The target is a RICIN domain-containing protein from Actinoallomurus, and the sequence used may be just one domain of it. The site is a surface of strands and loops where hydrophobic side chains lie among polar and charged ones.

Target sequence: MRIRISSTAGAFVLLSSVGVVTATATGASAQTVGPHRIVQDATGRCLDGNKAGKVYSRPCNGGNYQKWKLTSHKMDRIRTAWYVKNVATGRCLDSNKAGNVYTLPCNGGNYQYWLPTLPANWLDWATNLYLDGNAKGAVYTHTKNQGRYQIWYLK

The starting binder, a helical minibinder of 68 residues: NLLDSFDEEDQGSFYVGLHRVWGEDTEDAKELKKLVREFVRMRENGASDEELEKVFEKMLEAYRKIKA

A model of the two together, with the target as the first chain:
Amino acid sequence: MRIRISSTAGAFVLLSSVGVVTATATGASAQTVGPHRIVQDATGRCLDGNKAGKVYSRPCNGGNYQKWKLTSHKMDRIRTAWYVKNVATGRCLDSNKAGNVYTLPCNGGNYQYWLPTLPANWLDWATNLYLDGNAKGAVYTHTKNQGRYQIWYLK
Amino acid sequence: NLLDSFDEEDQGSFYVGLHRVWGEDTEDAKELKKLVREFVRMRENGASDEELEKVFEKMLEAYRKIKA
């Protein structure tokens, strides 16, 4: 087993709503973290999302549009990804293969699962792209770099 | 090794915990961040699994000190 824990994968899929009622009712161990601000290390700006589903970074203001509740989902034996839900809107952070970042209603799809990686990065499970943004407040996903614009810590 | 006994749920919570302490300004948090950067640099430079495990154990100890 490697200490990065990504190379030995066993797929664990929660079963259908009918077949394992007791297991899903008792065995699922989703954890909730937050609410947290999600702060870009490079800029000190906060991840922000509006009712229309647009996502950007702004100076931190302490409001619920800049607060995110994270709920875990075990993707395989060793990796746990997270929904990132906006407190104000109830919408989940989402992305696509083009690197656009927005929120949608939470839908259980792999584009809404964000894997925390080192150093303080967030990888979209479906795209393998990393949460990123620039100094002007644009937020997107991009291939991994080692810059502080891809470091997003929880506060 | 010790890392093989690490609970999968704990490992997932550990990474989120690291993202949380990244923003702290304490000396213990600064030391942990330094170890994380060292680990990442070593991994990208192709360090052996044995070398990486040693730094990872230091990261775990530093994290536990913050959480204690």
């Amino acid at each position: 087993m490697r200490i990065r824990i990504s190379s030995t994968a066993g797929a664990f899929v929660l079963l259908s709503s009918v077949g394992v009622v007791t297991a899903t009712a008792t065995g699922a161990s989703a954890q909730t973290v937050g609410p947290h601000r999600i702060v870009q290390d490079a800029t000190g700006r906060c991840l922000d999302g509006n009712k229309a589903g647009k996502v950007y970074s702004r100076p931190c203001n302490g409001g619920n549009y800049q607060k995110w509740k994270l709920t875990s989902h075990k993707m395989d034996r060793i990796r746990t990804a997270w929904y990132v839900k906006n407190v104000a809107t109830g919408r989940c952070l989402d992305s696509n293969k083009a690197g656009n970042v927005y929120t949608l209603p939470c839908n259980g799809g792999n584009y809404q699962y964000w894997l925390p990686t080192l150093p303080a990065n967030w990888l979209d499970w479906a795209t393998n792209l990393y949460l990123d943004g620039n100094a002007k407040g644009a937020v997107y996903t991009h291939t991994k770099n080692q810059g502080r614009y891809q470091i997003w810590y929880l506060k | 090794n010790l890392l093989d006994s690490f609970d999968e749920e704990d490992q997932g919570s550990f990474y989120v915990g690291l993202h949380r302490v990244w923003g702290e300004d304490t000396e213990d948090a600064k030391e942990l961040k330094k170890l994380v950067r060292e680990f990442v640099r070593m991994r990208e430079n192709g360090a052996s699994d044995e070398e990486l495990e040693k730094v990872f154990e230091k990261m775990l100890e530093a994290y536990r000190k913050i959480k204690a």

Every structure and every effect on binding described here is computed by a predictive model, and none is measured.

At the start, the binder's second helix lays Tyr15, Val16, His19 and Trp22 against the target's Pro116–Trp122 stretch and nearby strands. Its third helix meets target Leu118, Pro119 and Gln146. Each variant is made from the working design, the best so far, and compared with it.

The first variant combines Ser13→Asp, Gly23→Asn and Phe39→Ile, and its predicted grip on the target is far looser. Binder Asn23 gains a hydrogen bond to target Tyr153, but Asp13 lacks the serine's bond to target Gln31, and Ile39 only grazes target Leu118, where the phenylalanine packed. As the binder shifts, its His19 also loses a bond to the backbone of target Thr117. These losses probably outweigh the new bond.

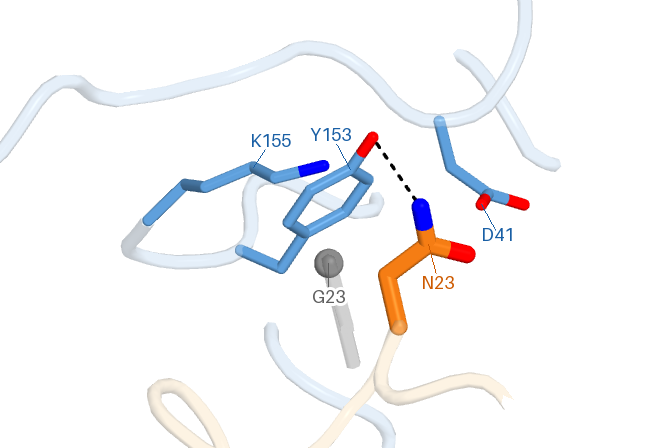
Gly23→Asn near target Asp41, Tyr153 and Lys155, with the old side chain gray, the new one orange and target residues blue, as in all close-ups. Here and below, any dashes link polar atoms that lie close in one sampled model; the description keeps to bonds found in a majority of the models.

If Glu9→Arg and Gly23→Phe are introduced, binding is predicted to be severely impaired. Binder Glu9 lay against target Lys74, while arginine, which shares the lysine's charge, finds no stable partner. Phe23 packs on target Tyr153 and Lys155, but the binder moves and its Ser13 lets go of target Gln31. Either charge reversal or bulk in place of a flexible loop glycine could be responsible.

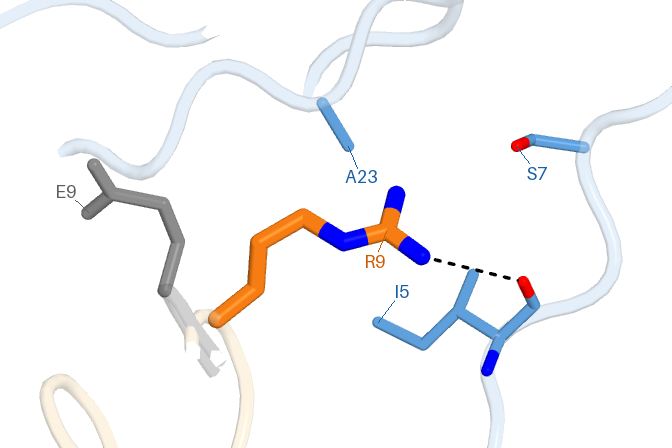
Glu9→Arg, with the old binder overlaid on the new pose and target Ile5, Ser7 and Ala23 drawn.

With Leu3→Glu, Arg20→Trp and Gly23→Val, expected affinity is badly compromised. The model cannot place the binder with confidence, so there are no new contacts to read. Binder Arg20 had rested on target His36 and Leu154, where a rigid indole may fit poorly, and branched valine may strain the loop at 23.

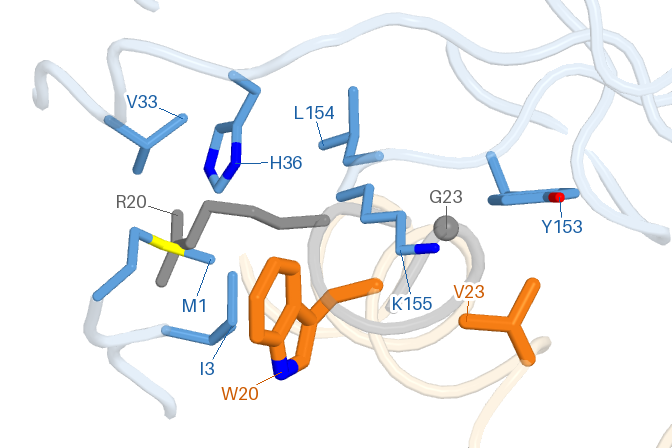
Arg20→Trp and Gly23→Val, with target His36, Tyr153, Leu154 and Lys155 among the residues drawn.

The affinity of the Tyr15→Phe, Phe39→Trp and Arg43→Met variant is estimated to be lower than the working design's. Lacking the hydroxyl, binder Phe15 keeps target Pro116 and Leu118 but loses Thr117. Trp39 still packs on target Leu118. Met43 removes a positive charge from beside target Lys144, which should help, but makes no lasting contact. The reduced packing at 15 is one possible cost.

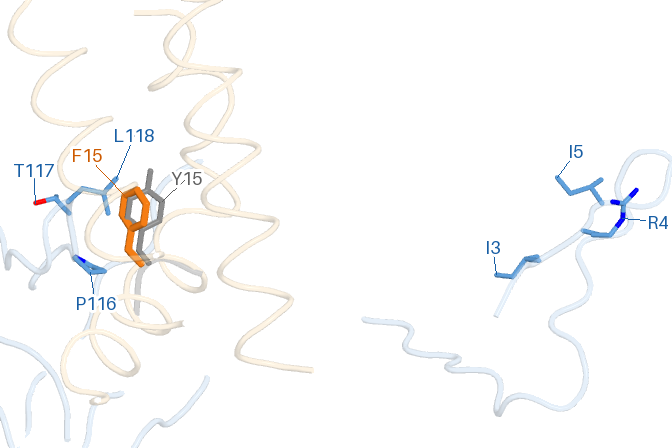
Tyr15→Phe beside target Pro116, Thr117 and Leu118.

As a result of Asp4→Asn, predicted affinity is neither gained nor lost. Neither side chain holds a steady contact from this spot in the binder's first helix, so its charge seems to matter little. The pose moves and binder Glu44 stops packing on target Gln146, at no evident cost.

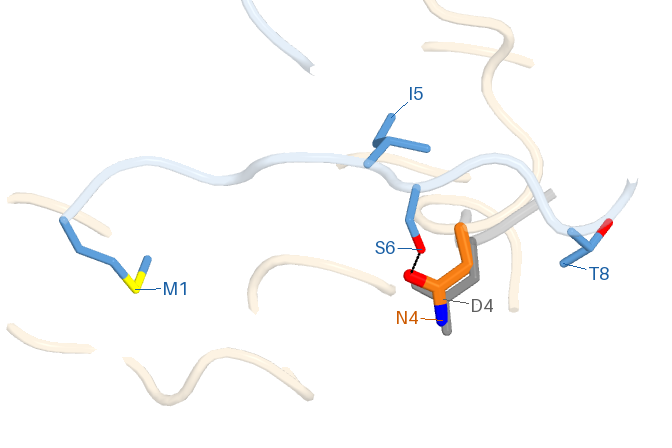
Asp4→Asn, shown with target Met1, Ile5, Ser6 and Thr8.

The modelled grip of the Leu3→Ile and Glu44→Tyr variant is hardly tighter or looser than before. The binder's new isoleucine packs on target Met1 and Ile3, and its Arg43 bonds to the backbone of target Gly10. Tyr44, however, only brushes target Gln146, to which the glutamate was hydrogen-bonded. Gains and losses may cancel.

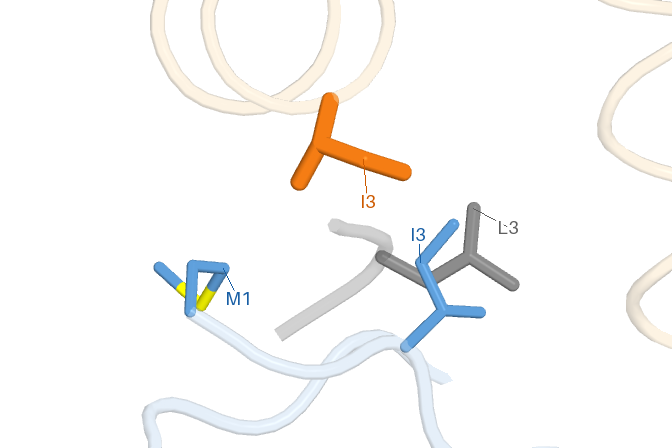
Leu3→Ile beside target Met1 and Ile3, with the old binder overlaid on the new pose.

Introducing Trp22→Leu, Gly23→Lys and Val40→Gly is predicted to impair binding greatly, and no reliable pose emerges. Binder Trp22 had spanned target Pro119, Ala120, Ile151 and Tyr153, a surface leucine is probably too small to cover. Glycine at 40 removes the side chain that met target Leu118 and Pro119 and tends to weaken a helix. The three effects cannot be separated.

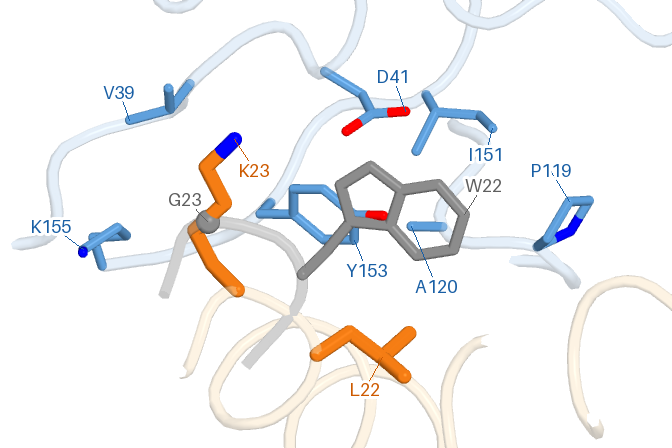
Trp22→Leu and Gly23→Lys, with target Pro119, Ala120, Ile151, Tyr153 and Lys155.

For Glu44→Leu with Phe56→Met, expected affinity is compromised. Binder Leu44 packs on target Gln146 but cannot hydrogen-bond to its amide. In the fourth helix, Met56 rests on target Ile5, whereas the phenylalanine rested on Ile3. The missing polar bond may contribute, though the tyrosine variant lost it without a net penalty.

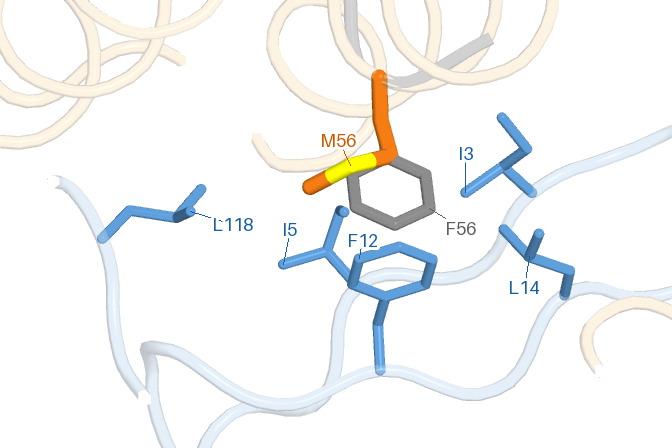
Phe56→Met near target Ile3 and Ile5, with the old binder overlaid on the new pose.

The affinity of the Val40→Ser variant is estimated to be lower than that of the working design. Binder Ser40 keeps target Pro119 and adds a hydrogen bond to target Gln146, but no longer packs on Leu118. In this setting, the new bond apparently does not repay the lost hydrophobic contact.

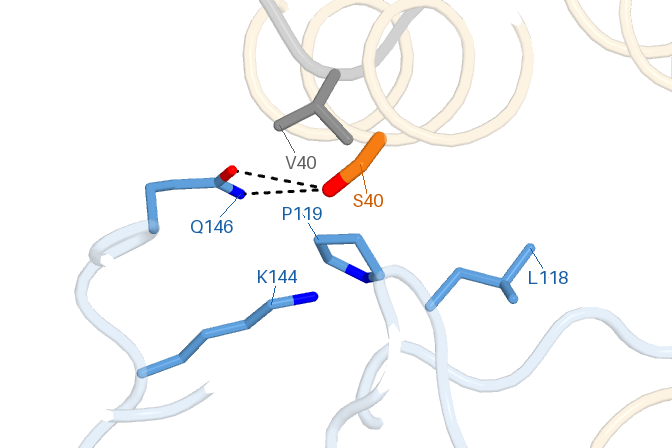
Val40→Ser among target Leu118, Pro119, Lys144 and Gln146.

As a result of Ser13→Glu and Val16→Ile, predicted affinity is gained, and this variant becomes the working design. Binder Glu13 gives up the bond to target Gln31 and has no steady partner. Ile16 keeps target Trp82 and trades Val33 and Pro116 for Trp122 and Leu154. The larger side chain may fill this hydrophobic patch better, although the pose shifts and neither swap is tested alone.

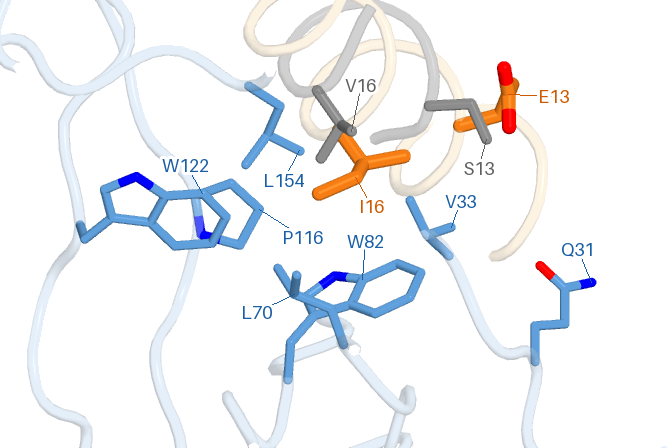
Val16→Ile and Ser13→Glu, with target Gln31, Val33, Trp82, Trp122 and Leu154.

With Gln11→Asn and His19→Met, the predicted grip is about as tight as before. Binder Asn11 leaves target Leu14 and makes only glancing contacts. Met19 keeps the histidine's packing on target Pro116, Ala120, Trp122 and Leu154, and its backbone bond to Leu154, but loses the bonds to the backbone of Ala120 and Asn121. New hydrogen bonds from binder Asp10, Glu13 and Arg20 may compensate. The swaps are not kept.

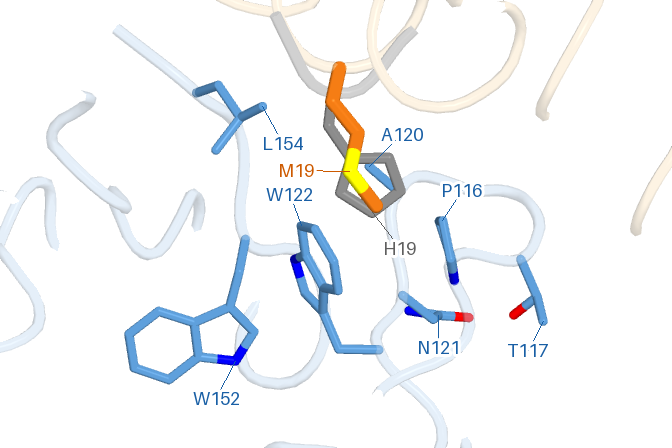
His19→Met among target Pro116, Ala120, Asn121, Trp122 and Leu154.

If Phe56→Leu is introduced, binding is predicted to improve, and the swap is carried forward. Binder position 56 has no steady target contact before or after, so the effect is presumably indirect. In the shifted pose, binder Asp10 forms a salt bridge with target Lys74 and packs on Ile78. Binder Glu8 exchanges its salt bridge to target Arg77 for a backbone hydrogen bond, and binder Arg43 no longer sits near the like charge of target Lys144.

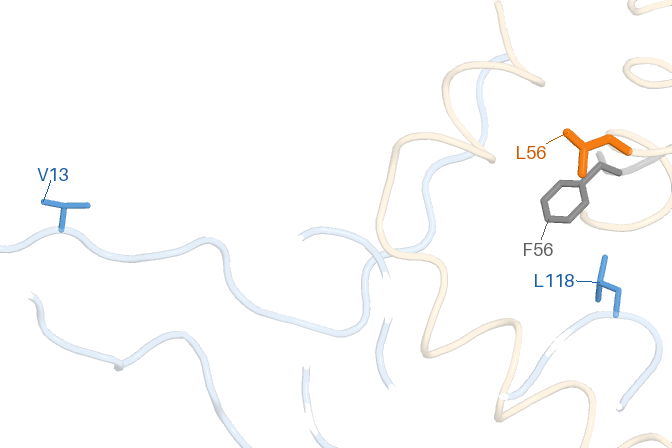
Phe56→Leu, shown with target Val13 and Leu118.

Under Val36→Ala and Arg37→Tyr, expected affinity is compromised. Binder Ala36 scarcely reaches target Leu118 and Pro119, which the valine covered. Tyr37 packs on target Pro119 and removes a like charge near target Arg148, but forfeits the arginine's salt bridge to target Asp41. Binder Asp10 also loses target Lys74 and Ile78, so the cost may be spread across the interface.

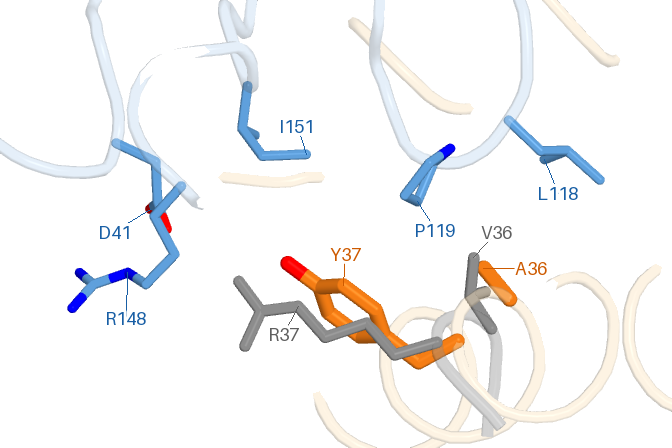
Arg37→Tyr and Val36→Ala, with target Asp41, Leu118, Pro119 and Arg148.

The affinity of the Glu8→Pro and Ile16→Val variant is estimated to be far below the working design's. Binder Pro8 packs on target Ile78, but the backbone bond to target Arg77 is gone, and proline may distort the first helix. Val16 withdraws from target Trp122 and Leu154 toward Val33. Binder Asp10 loses its salt bridge, and His19 its hydrogen bond to target Trp122. The result fits a preference for isoleucine at 16 without isolating it.

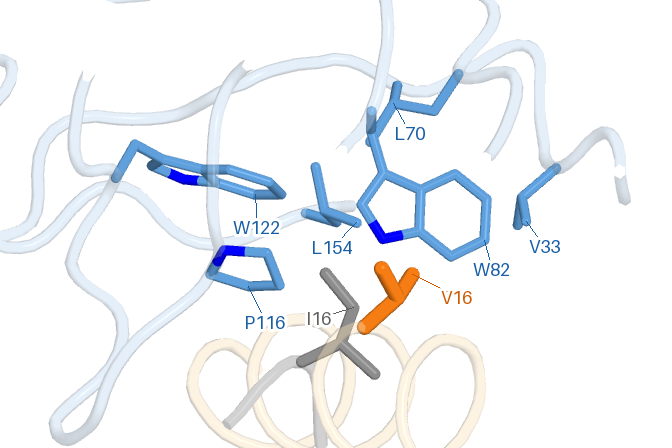
Ile16→Val, with target Val33, Trp82, Trp122 and Leu154.

As a result of Glu44→Met and Leu60→Asp, a great deal of predicted affinity is lost. In the working design, binder Glu44 forms a salt bridge with target Lys144 and a hydrogen bond with Gln146, whereas methionine only packs on Gln146. Asp60 reaches target Ile5 and Thr8, but a charge replacing this leucine may unsettle the binder's own fold. Binder Glu8 and Asp10 again lose their holds on target Arg77, Lys74 and Ile78.

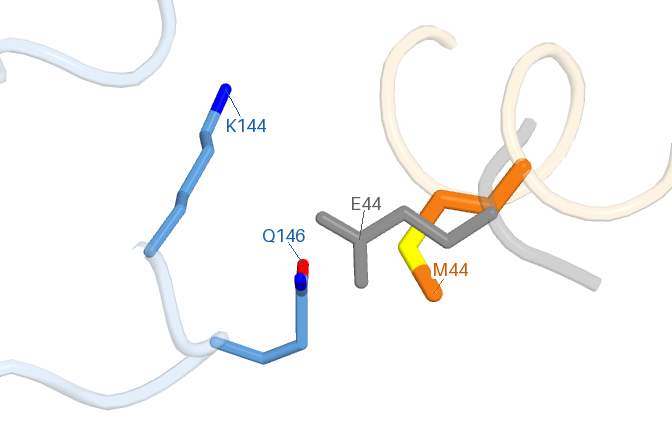
Glu44→Met beside target Lys144 and Gln146.

The modelled grip of the Glu9→Asp and Phe39→Lys variant is looser than before. Binder Glu9 only skimmed target Ile78, and the shorter aspartate has no steady contact. Lys39 largely gives up the phenylalanine's packing on target Leu118, plausibly because a flexible, charged chain is a poor match for leucine. The same holds of binder Glu8 and Asp10 disappear.

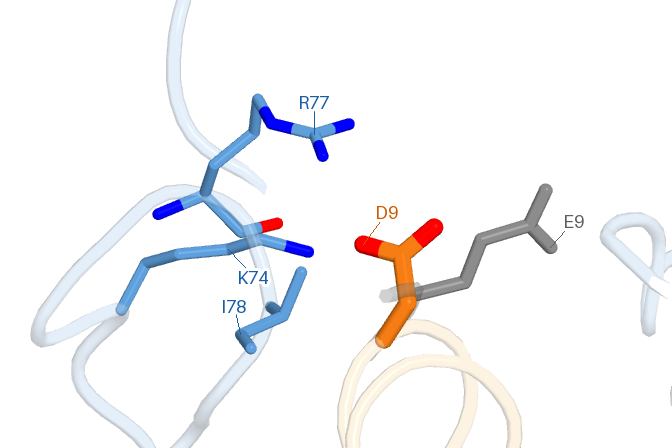
Glu9→Asp near target Lys74, Arg77 and Ile78, with the old binder overlaid on the new pose.

If His19→Met, Val40→Ser and Glu44→Asp are introduced together, binding is predicted to improve, and all three enter the working design. Binder Met19 sheds the histidine's side-chain hydrogen bonds but keeps most of its packing and the backbone bond to target Leu154. Ser40 now packs on both target Leu118 and Pro119 while hydrogen-bonding to Lys144, Gln146 and the Leu118 backbone. Asp44 retains the links to target Lys144 and Gln146. Elsewhere, binder Asp10, Arg20 and Trp22 gain bonds to target Thr80, His36 and Asp41, respectively.

Serine at 40 was unfavorable alone in an earlier background, so its value seems to depend on its surroundings. The shorter acid one helical turn away may let it sit closer to the target loop, but no variant tests that.

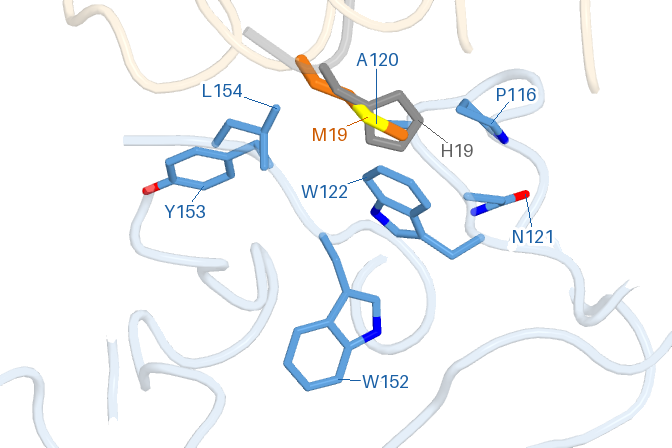
His19→Met among target Pro116, Ala120, Trp122, Trp152 and Leu154.

With Tyr15→Ile, Val36→Ala and Glu38→Lys, expected affinity is compromised. Binder Ile15 meets the same target residues as the tyrosine, Pro116, Thr117 and Leu118, and position 38 has no steady contact with either charge. Ala36 keeps target Pro119 but loses Leu118, and binder Asp10 comes away from target Lys74, Ile78 and Thr80. Those losses are the likeliest explanation.

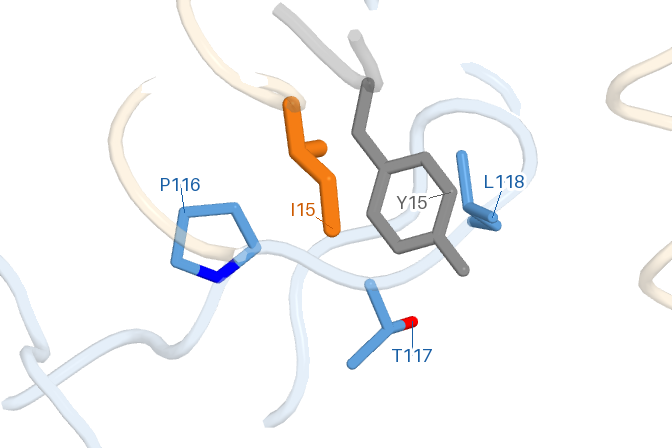
Tyr15→Ile against target Pro116, Thr117 and Leu118.

The best design overall carries Ser13→Glu, Val16→Ile, His19→Met, Val40→Ser, Glu44→Asp and Phe56→Leu. It is predicted to bind far better than the starting binder, with a confidently modelled interface.

Final sequence: NLLDSFDEEDQGEFYIGLMRVWGEDTEDAKELKKLVREFSRMRDNGASDEELEKVLEKMLEAYRKIKA

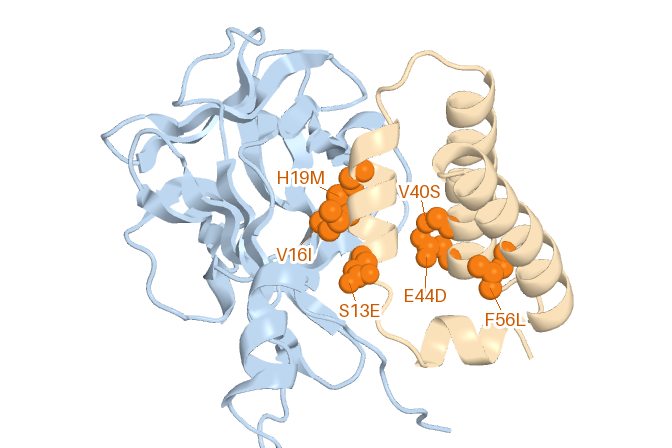
The whole final complex, with the target pale blue, the binder pale orange and the side chains that differ from the start as orange spheres.

The predictions favor a binder that wraps the target's Pro116–Trp122 stretch in hydrophobic side chains. Binder Tyr15, Val36, Phe39 and Met59 surround target Leu118, and Trp22 spreads over target Pro119, Ala120, Ile151 and Tyr153. Position 16 appears to suit isoleucine against target Trp82 and Leu154. Position 19 takes methionine or histidine, packed on target Trp122 and backbone-bonded to Leu154. Leucine is preferred to phenylalanine at binder position 56, apparently through its effect on the pose.

Around that core, the predictions favor acids facing the target's lysines: binder Asp10 at Lys74, and binder Asp44 at Lys144 and Gln146. Serine at binder position 40 is favored only in combination, here with Met19 and Asp44, while binder Arg20 adds a bond to target His36.

The predictions argue against shrinking binder Trp22 or Val36, replacing Phe39 or Gly23, and putting proline at 8, an aliphatic side chain at 44 or a charge at 60. Each of these appears only alongside other swaps, so the warnings are provisional. A new hydrogen bond is not favored when it costs packing on target Leu118, nor is a shift that pulls binder Asp10 away from target Lys74.